# Side-chain substitutions in a minibinder against a DsrE family protein

The target, a DsrE family protein from Pseudomonadota: MGTAKTLVVLGRHDHTEAMRVAAGLTIFGHAVRLILMGGPVADTPENAVQAESLELADVEPETTVPDQGLPYLDTAALAAALATAEAVISL

The starting binder, 83 residues long: SNIDISGYSPRVQSLIIDMIHYARIDPADLTEKRKRRLEALLKSSFAVMRERLPEGEVKKIVREVRAVGPVGDFIWRVYLANQ

This is the structural model for those sequences.
């Protein structure tokens, strides 16, 4: 399994893949934050399935996009989140 | 693992790579909660693969993943239960 790490997953270009990867990383015992960027998450069946996976994984996604009904990170908060990460995965 | 995935789309490649990593998990580290998370992700992954590949090809891939490590039998059983 290796050593548990504190990881940040950035969903910049592919929100669906970012959600899937974030939920999957928790299976290895990592502490995972998922930060969705660029725009709102599309309302698609696949994204709904990935949101269920995140809920099972106890990962509440965060966003840099205002007014999305998710925990919001401004620039300073994003920088602080990245500073906590032992690794960052950008998707 | 040396499973040749170069012919699949990037999304399918990512799913296969993740399954290979899951198959290699030390079972002692796979708590019941993590096992439930893995089962849910596998069901989702199989569904995505079926949208892109014939069932026989999905089965072939999962059979190859089965051989990769100690969690492979669990992955195989989830596949069979959700066929």
């Amino acid at each position: 399994m290796g050593t548990a790490k504190t990881l940040v997953v950035l969903g910049r270009h592919d929100h669906t893949e970012a959600m899937r990867v974030a939920a999957g990383l928790t299976i290895f015992g990592h502490a995972v934050r998922l930060i969705l960027m660029g725009g709102p998450v599309a309302d698609t069946p696949e994204n709904a399935v990935q949101a269920e996976s995140l809920e099972l994984a106890d990962v509440e996604p965060e966003t840099t996009v205002p007014d999305q009904g998710l925990p919001y990170l401004d620039t300073a908060a994003l920088a602080a989140a990245l500073a906590t990460a032992e690794a960052v995965i950008s998707l | 693992s040396n499973i040749d995935i170069s012919g699949y789309s990037p999304r399918v490649q990512s799913l296969i790579i993740d399954m290979i990593h899951y198959a290699r998990i030390d079972p002692a580290d796979l708590t019941e909660k993590r096992k439930r998370r893995l089962e849910a992700l596998l069901k989702s992954s199989f569904a995505v693969m079926r949208e892109r590949l014939p069932e026989g090809e999905v089965k072939k891939i999962v059979r190859e993943v089965r051989a990769v490590g100690p969690v492979g039998d669990f992955i195989w059983r989830v596949y069979l239960a959700n066929q």

The site is mostly helical. The binder's first helix meets target Glu17 and Arg20 with polar side chains, then lays His21 and Tyr22 against a hydrophobic patch formed by target Ile27 and Phe28. Its second helix also covers Ile27 and reaches target Gln50, Leu56, Ala57 and Asp58.

All structures and binding effects here are computed, not measured. Each variant is compared with the reference, meaning the best design so far.

## 1. Leucine 38 to aspartate

With leucine 38 changed to aspartate in the second helix, predicted affinity falls far below that of the starting design. Leu38 rests on target Ile27, whereas the variant has no reliable docked position. A charge beside that hydrophobic side chain is probably costly.

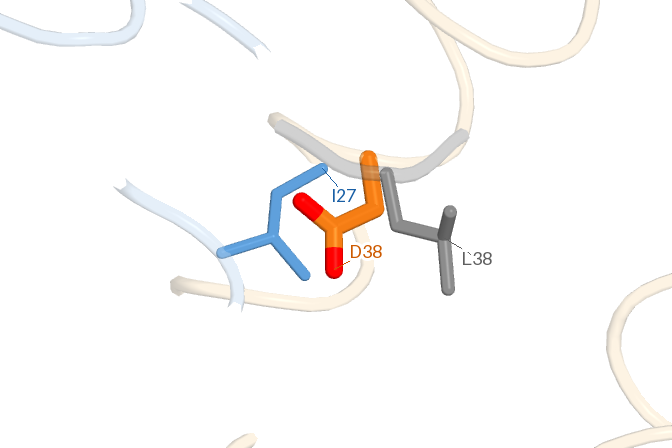
Leucine 38 (gray) to aspartate (orange), overlaid on the earlier pose, with target Ile27 in blue. These views use one predicted model apiece and draw its polar contacts as dashes; some don't hold up in repeat predictions, and the text doesn't count them.

## 2. Leucine 30 to valine

After leucine 30 becomes valine, computed affinity is much lower. This loop leucine only grazes target Ile27, yet the valine variant cannot be placed with confidence. So slight a contact does not explain the loss.

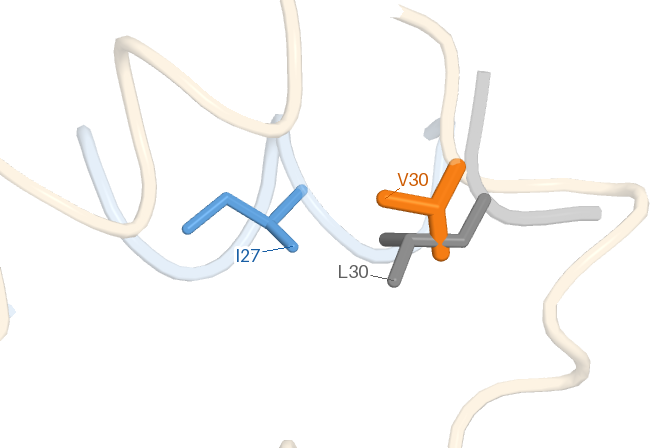
Leucine 30 to valine, beside target Ile27.

## 3. Isoleucine 25 to tryptophan

Once isoleucine 25 is changed to tryptophan, expected affinity is far lower. Ile25 sits in the binder's loop against target Met1 and Phe28, and no convincing complex emerges with tryptophan. The indole ring may be too bulky here.

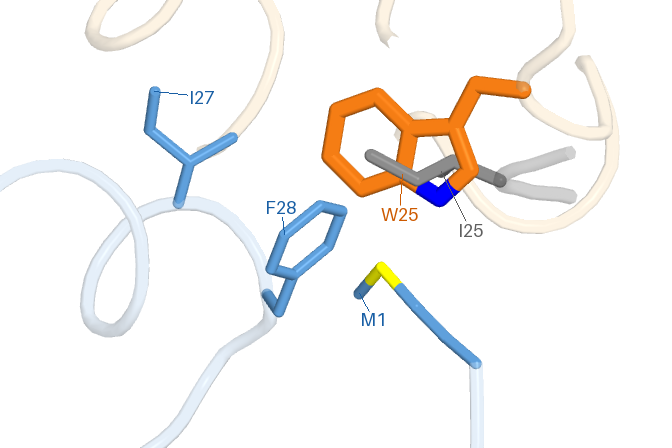
Isoleucine 25 to tryptophan, with target Met1, Ile27 and Phe28.

## 4. Leucine 38 to isoleucine

Changing leucine 38 to isoleucine leaves predicted affinity much lower. Leucine's packing on target Ile27 gives way to an uncertain binding mode. Since isoleucine and aspartate both fare badly, the position seems to need leucine's shape as well as its hydrophobicity.

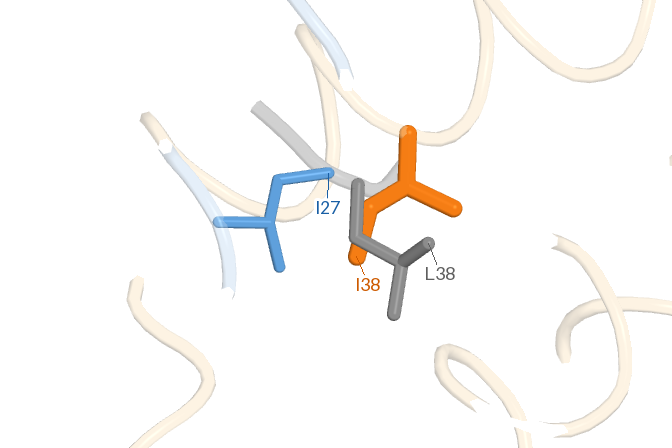
Leucine 38 to isoleucine, next to target Ile27.

## 5. Tyrosine 22 to isoleucine

Modelled binding drops sharply on changing tyrosine 22 to isoleucine. From the first helix, Tyr22 lies against target Ile27 and Phe28; the variant finds no dependable fit. A short, branched side chain probably cannot cover the patch as a ring does.

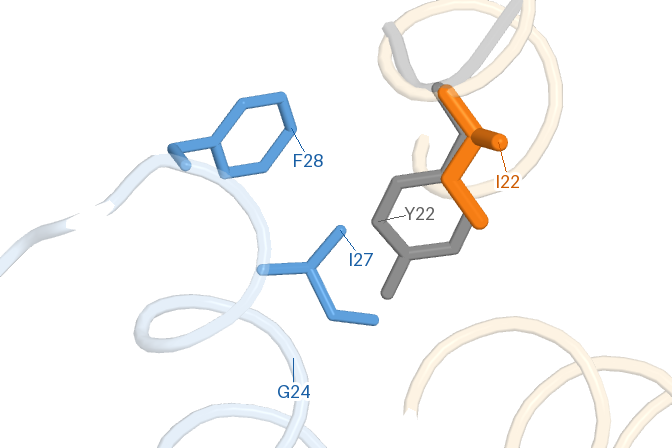
Tyrosine 22 to isoleucine, overlaid on the earlier pose, with target Gly24, Ile27 and Phe28.

## 6. Aspartate 18 to tyrosine

The calculations indicate that aspartate 18 to tyrosine favors complex formation. Asp18, in the first helix, forms a salt bridge with target Arg20, while Tyr18 leans on target Val21 instead. Charged groups pay a price for shedding water, so the bridge may be worth less than it looks. This variant becomes the reference.

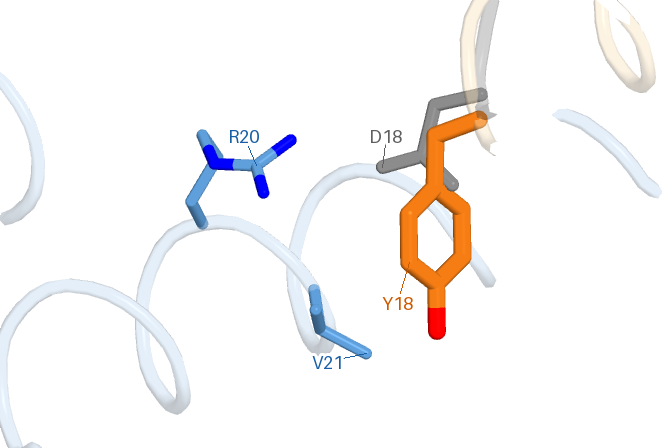
Aspartate 18 to tyrosine, with target Arg20 and Val21.

## 7. Arginine 37 to methionine

With arginine 37 changed to methionine, predicted affinity is far below the new reference. Arg37, in the second helix, touches target Ile27, Leu56 and Ala57, hydrogen-bonds to Thr26 and the Leu56 backbone, and pairs with Asp58. The variant has no trustworthy placement. Methionine presumably gives up the polar contacts without a compensating fit.

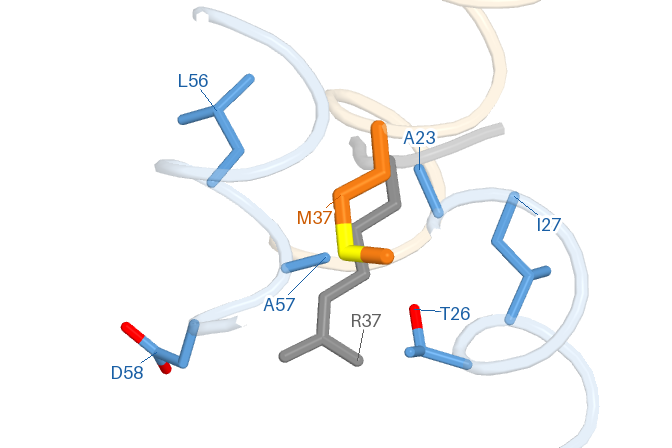
Arginine 37 to methionine, with target Thr26, Ile27, Leu56, Ala57 and Asp58.

## 8. Leucine 30 to arginine

After leucine 30 becomes arginine, computed affinity is much lower. The leucine scarcely reaches target Ile27, but again the complex becomes uncertain without it. Taken with the valine result, this suggests that Leu30 supports the binder's own loop, though the interface contacts cannot establish that.

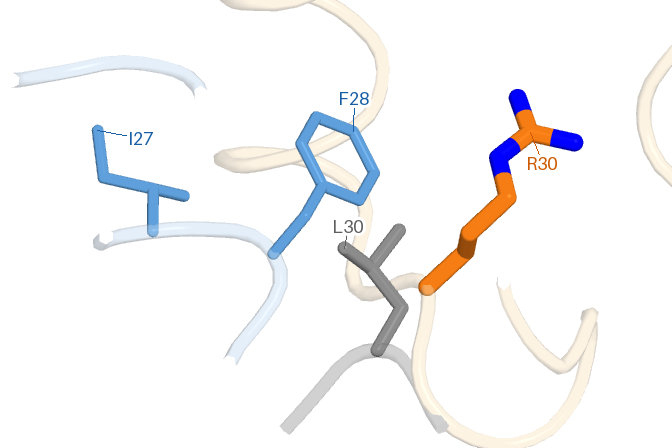
Leucine 30 to arginine, near target Ile27 and Phe28.

## 9. Arginine 34 to glutamine

Once arginine 34 is changed to glutamine, expected affinity is far lower. This second-helix arginine lies against target Ile27, and the variant yields no clear docking. Arginine's long aliphatic stem may supply packing that glutamine cannot match.

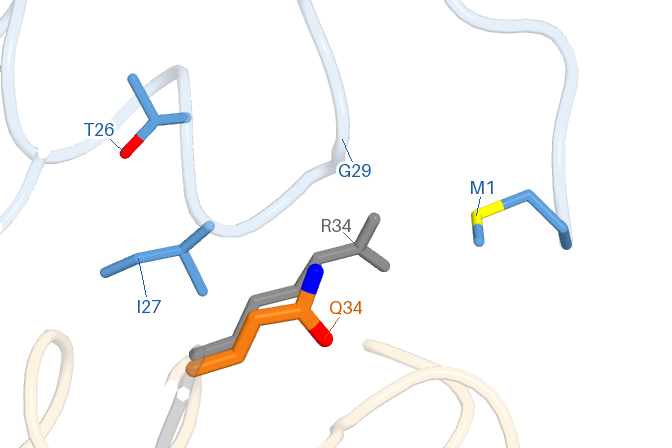
Arginine 34 to glutamine, overlaid on the earlier pose, with target Met1, Thr26, Ile27 and Gly29.

## 10. Serine 14 to threonine

Changing serine 14 to threonine leaves predicted affinity much lower. Ser14, in the first helix, hydrogen-bonds to target Glu17. Threonine keeps the hydroxyl, yet the variant cannot be positioned reliably. Its extra methyl group may crowd the site or suit the helix less well.

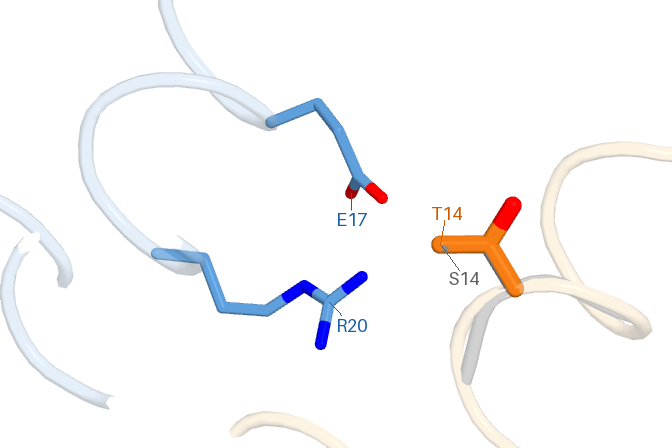
Serine 14 to threonine, overlaid on the earlier pose, with target Glu17 and Arg20.

## 11. Leucine 41 to serine

Modelled binding drops steeply on changing leucine 41 to serine. From the second helix, Leu41 nestles against target Arg20, Ala23 and Ile27; with serine there is no credible arrangement of the two proteins. A small polar group probably leaves that space poorly filled.

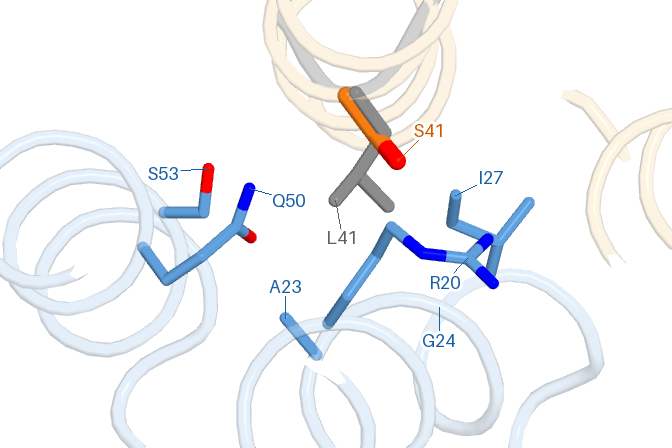
Leucine 41 to serine, overlaid on the earlier pose, with target residues including Arg20, Ala23 and Ile27.

## 12. Arginine 37 to valine

The calculations indicate that arginine 37 to valine strongly favors complex formation. Valine loses the hydrogen bonds to target Thr26 and Leu56 and the salt bridge to Asp58, but it keeps the packing on target Ile27, Leu56 and Ala57 and adds Ala23. Binder Lys33 also settles against target Ala57 and Asp58.

Arginine's polar contacts thus appear dispensable. Because methionine is also hydrophobic and fares badly, the likely advantage is valine's compact shape. Val37 joins Tyr18 in the reference.

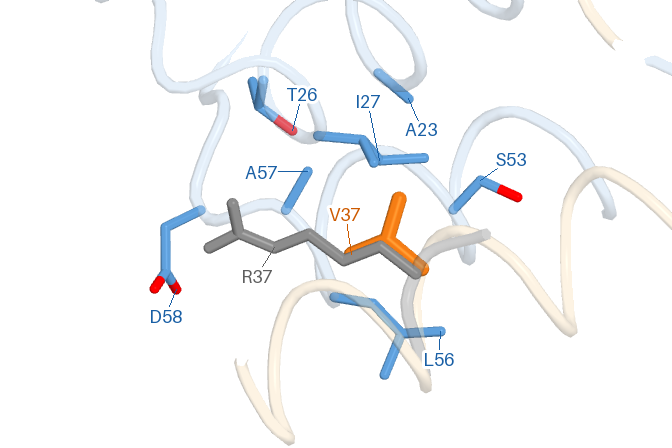
Arginine 37 to valine, with target residues including Ala23, Ile27, Leu56, Ala57 and Asp58.

## 13. Arginine 34 to phenylalanine

With arginine 34 changed to phenylalanine, predicted affinity falls far below the reference. Arg34 still rests on target Ile27, while the variant has no well-defined bound position. Neither glutamine nor a hydrophobic ring replaces it, so arginine's reach or charge may matter.

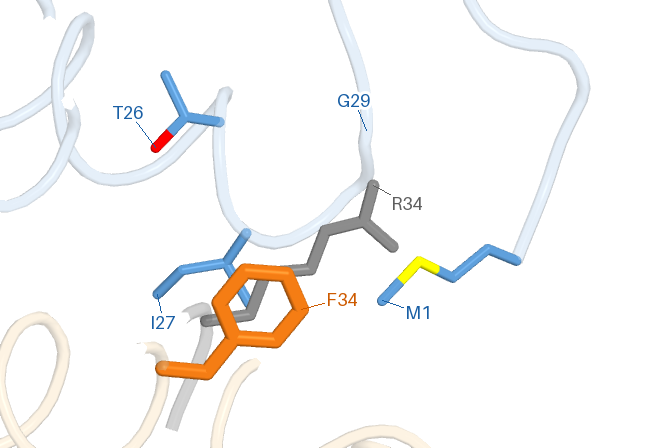
Arginine 34 to phenylalanine, with target Met1, Thr26, Ile27 and Gly29.

## 14. Tyrosine 22 to asparagine

After tyrosine 22 becomes asparagine, computed affinity is much lower. The ring covering target Ile27 and Phe28 is gone, and no convincing complex remains. As with isoleucine, the likely shortfall is the lack of a broad aromatic surface.

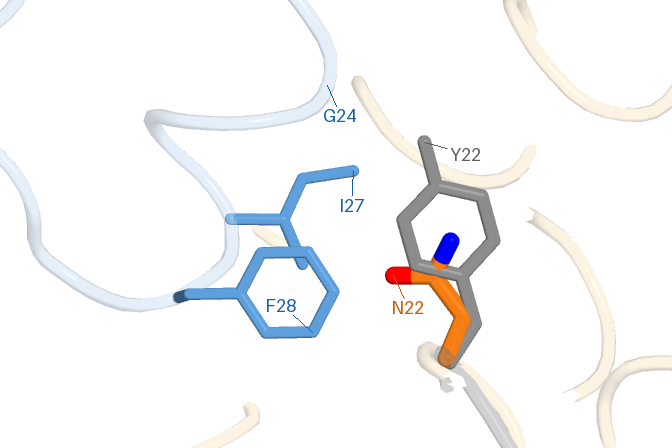
Tyrosine 22 to asparagine, overlaid on the earlier pose, with target Gly24, Ile27 and Phe28.

## 15. Isoleucine 25 to leucine

Once isoleucine 25 is changed to leucine, expected affinity is about the same. Both side chains touch target Phe28, and binder Arg11 gains a salt bridge to target Glu46 without evident benefit. The loop seems to accept a similar-sized aliphatic residue, unlike tryptophan. The reference keeps Ile25.

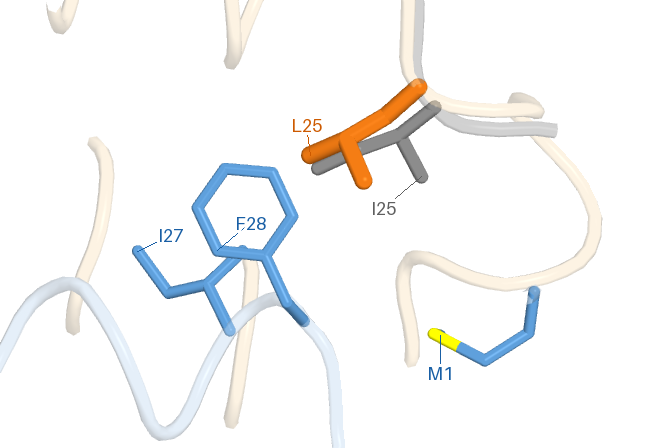
Isoleucine 25 to leucine, with target Met1, Ile27 and Phe28.

## 16. Tyrosine 18 to serine

Changing tyrosine 18 to serine leaves predicted affinity higher. Packing on target Val21 is exchanged for a hydrogen bond to target Arg20. Binder Ser14 also gains a hydrogen bond to that arginine, binder Leu41 reaches target Ser53, and binder Arg11 trades its salt bridge with target Asp14 for one with Glu46.

Tyrosine and serine each improve on their predecessor, which suggests that a neutral residue suits this position, with the smaller one perhaps letting its neighbors settle better. Ser18 is carried forward.

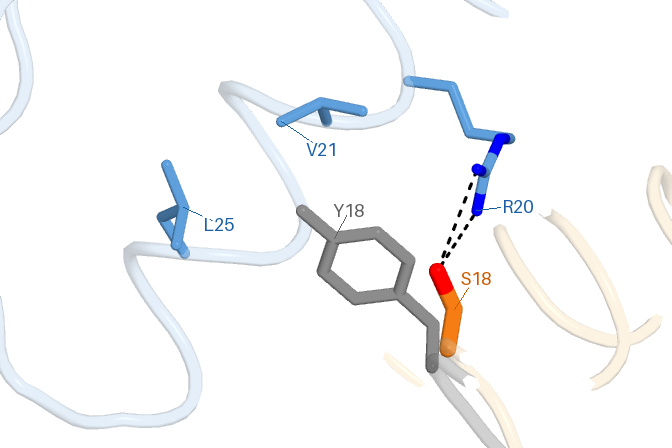
Tyrosine 18 to serine, with the target's Arg20, Val21 and Leu25.

## 17. Leucine 41 to tyrosine

Modelled binding drops sharply on changing leucine 41 to tyrosine. Leucine contacts target Arg20, Ala23 and Ser53, whereas tyrosine contacts Arg20 and Gly24. Binder Tyr22 gains a hydrogen bond to the target Gly24 backbone, but binder Ser14 loses its bonds to target Glu17 and Arg20, and binder Arg11 switches from target Glu46 back to Asp14. The larger ring probably displaces the nearby polar network, so Leu41 stays.

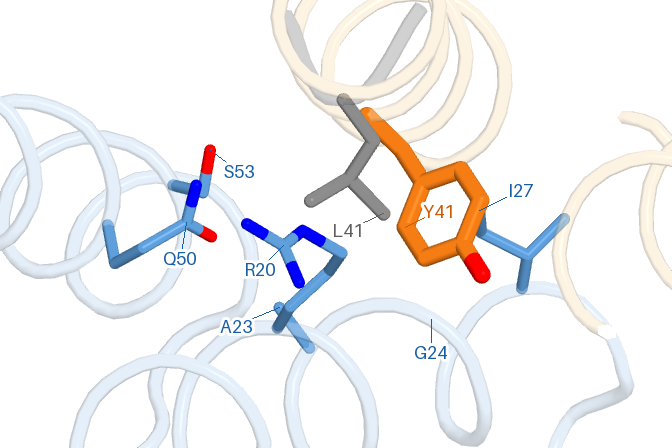
Leucine 41 to tyrosine, with target residues including Arg20, Ala23, Gly24 and Ser53.

## What this target wants from a binder

The best design carries aspartate 18 to serine and arginine 37 to valine. It is predicted to bind far better than the start, with a confidently modelled interface.

Its sequence: SNIDISGYSPRVQSLIISMIHYARIDPADLTEKRKRVLEALLKSSFAVMRERLPEGEVKKIVREVRAVGPVGDFIWRVYLANQ

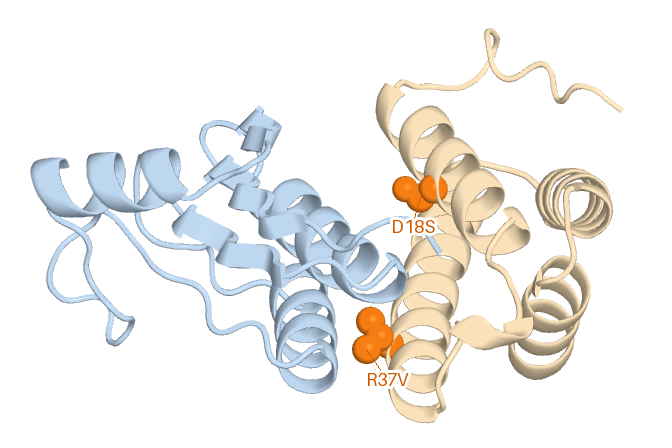
The final complex, with the target pale blue, the binder pale orange, and binder Ser18 and Val37 as orange spheres.

The predictions favor closely fitted cover over target Ile27, Phe28 and their surroundings. On the binder, that means an aromatic ring at 22, isoleucine or leucine at 25, arginine at 34, compact valine at 37, and leucines at 38 and 41. Binder Leu30 is also worth keeping despite its minimal contact.

Around target Glu17 and Arg20, they favor small hydrogen-bonding serines at binder positions 14 and 18. Binder Arg11 and Lys33 supply salt bridges in the model, though neither position is varied here.

They disfavor large rings at binder positions 25, 34 and 41, small polar or charged residues at 22, 38 and 41, and methionine at 37. Even threonine at 14 or isoleucine at 38 is predicted to cost a great deal, so side-chain shape appears to matter as much as chemical class.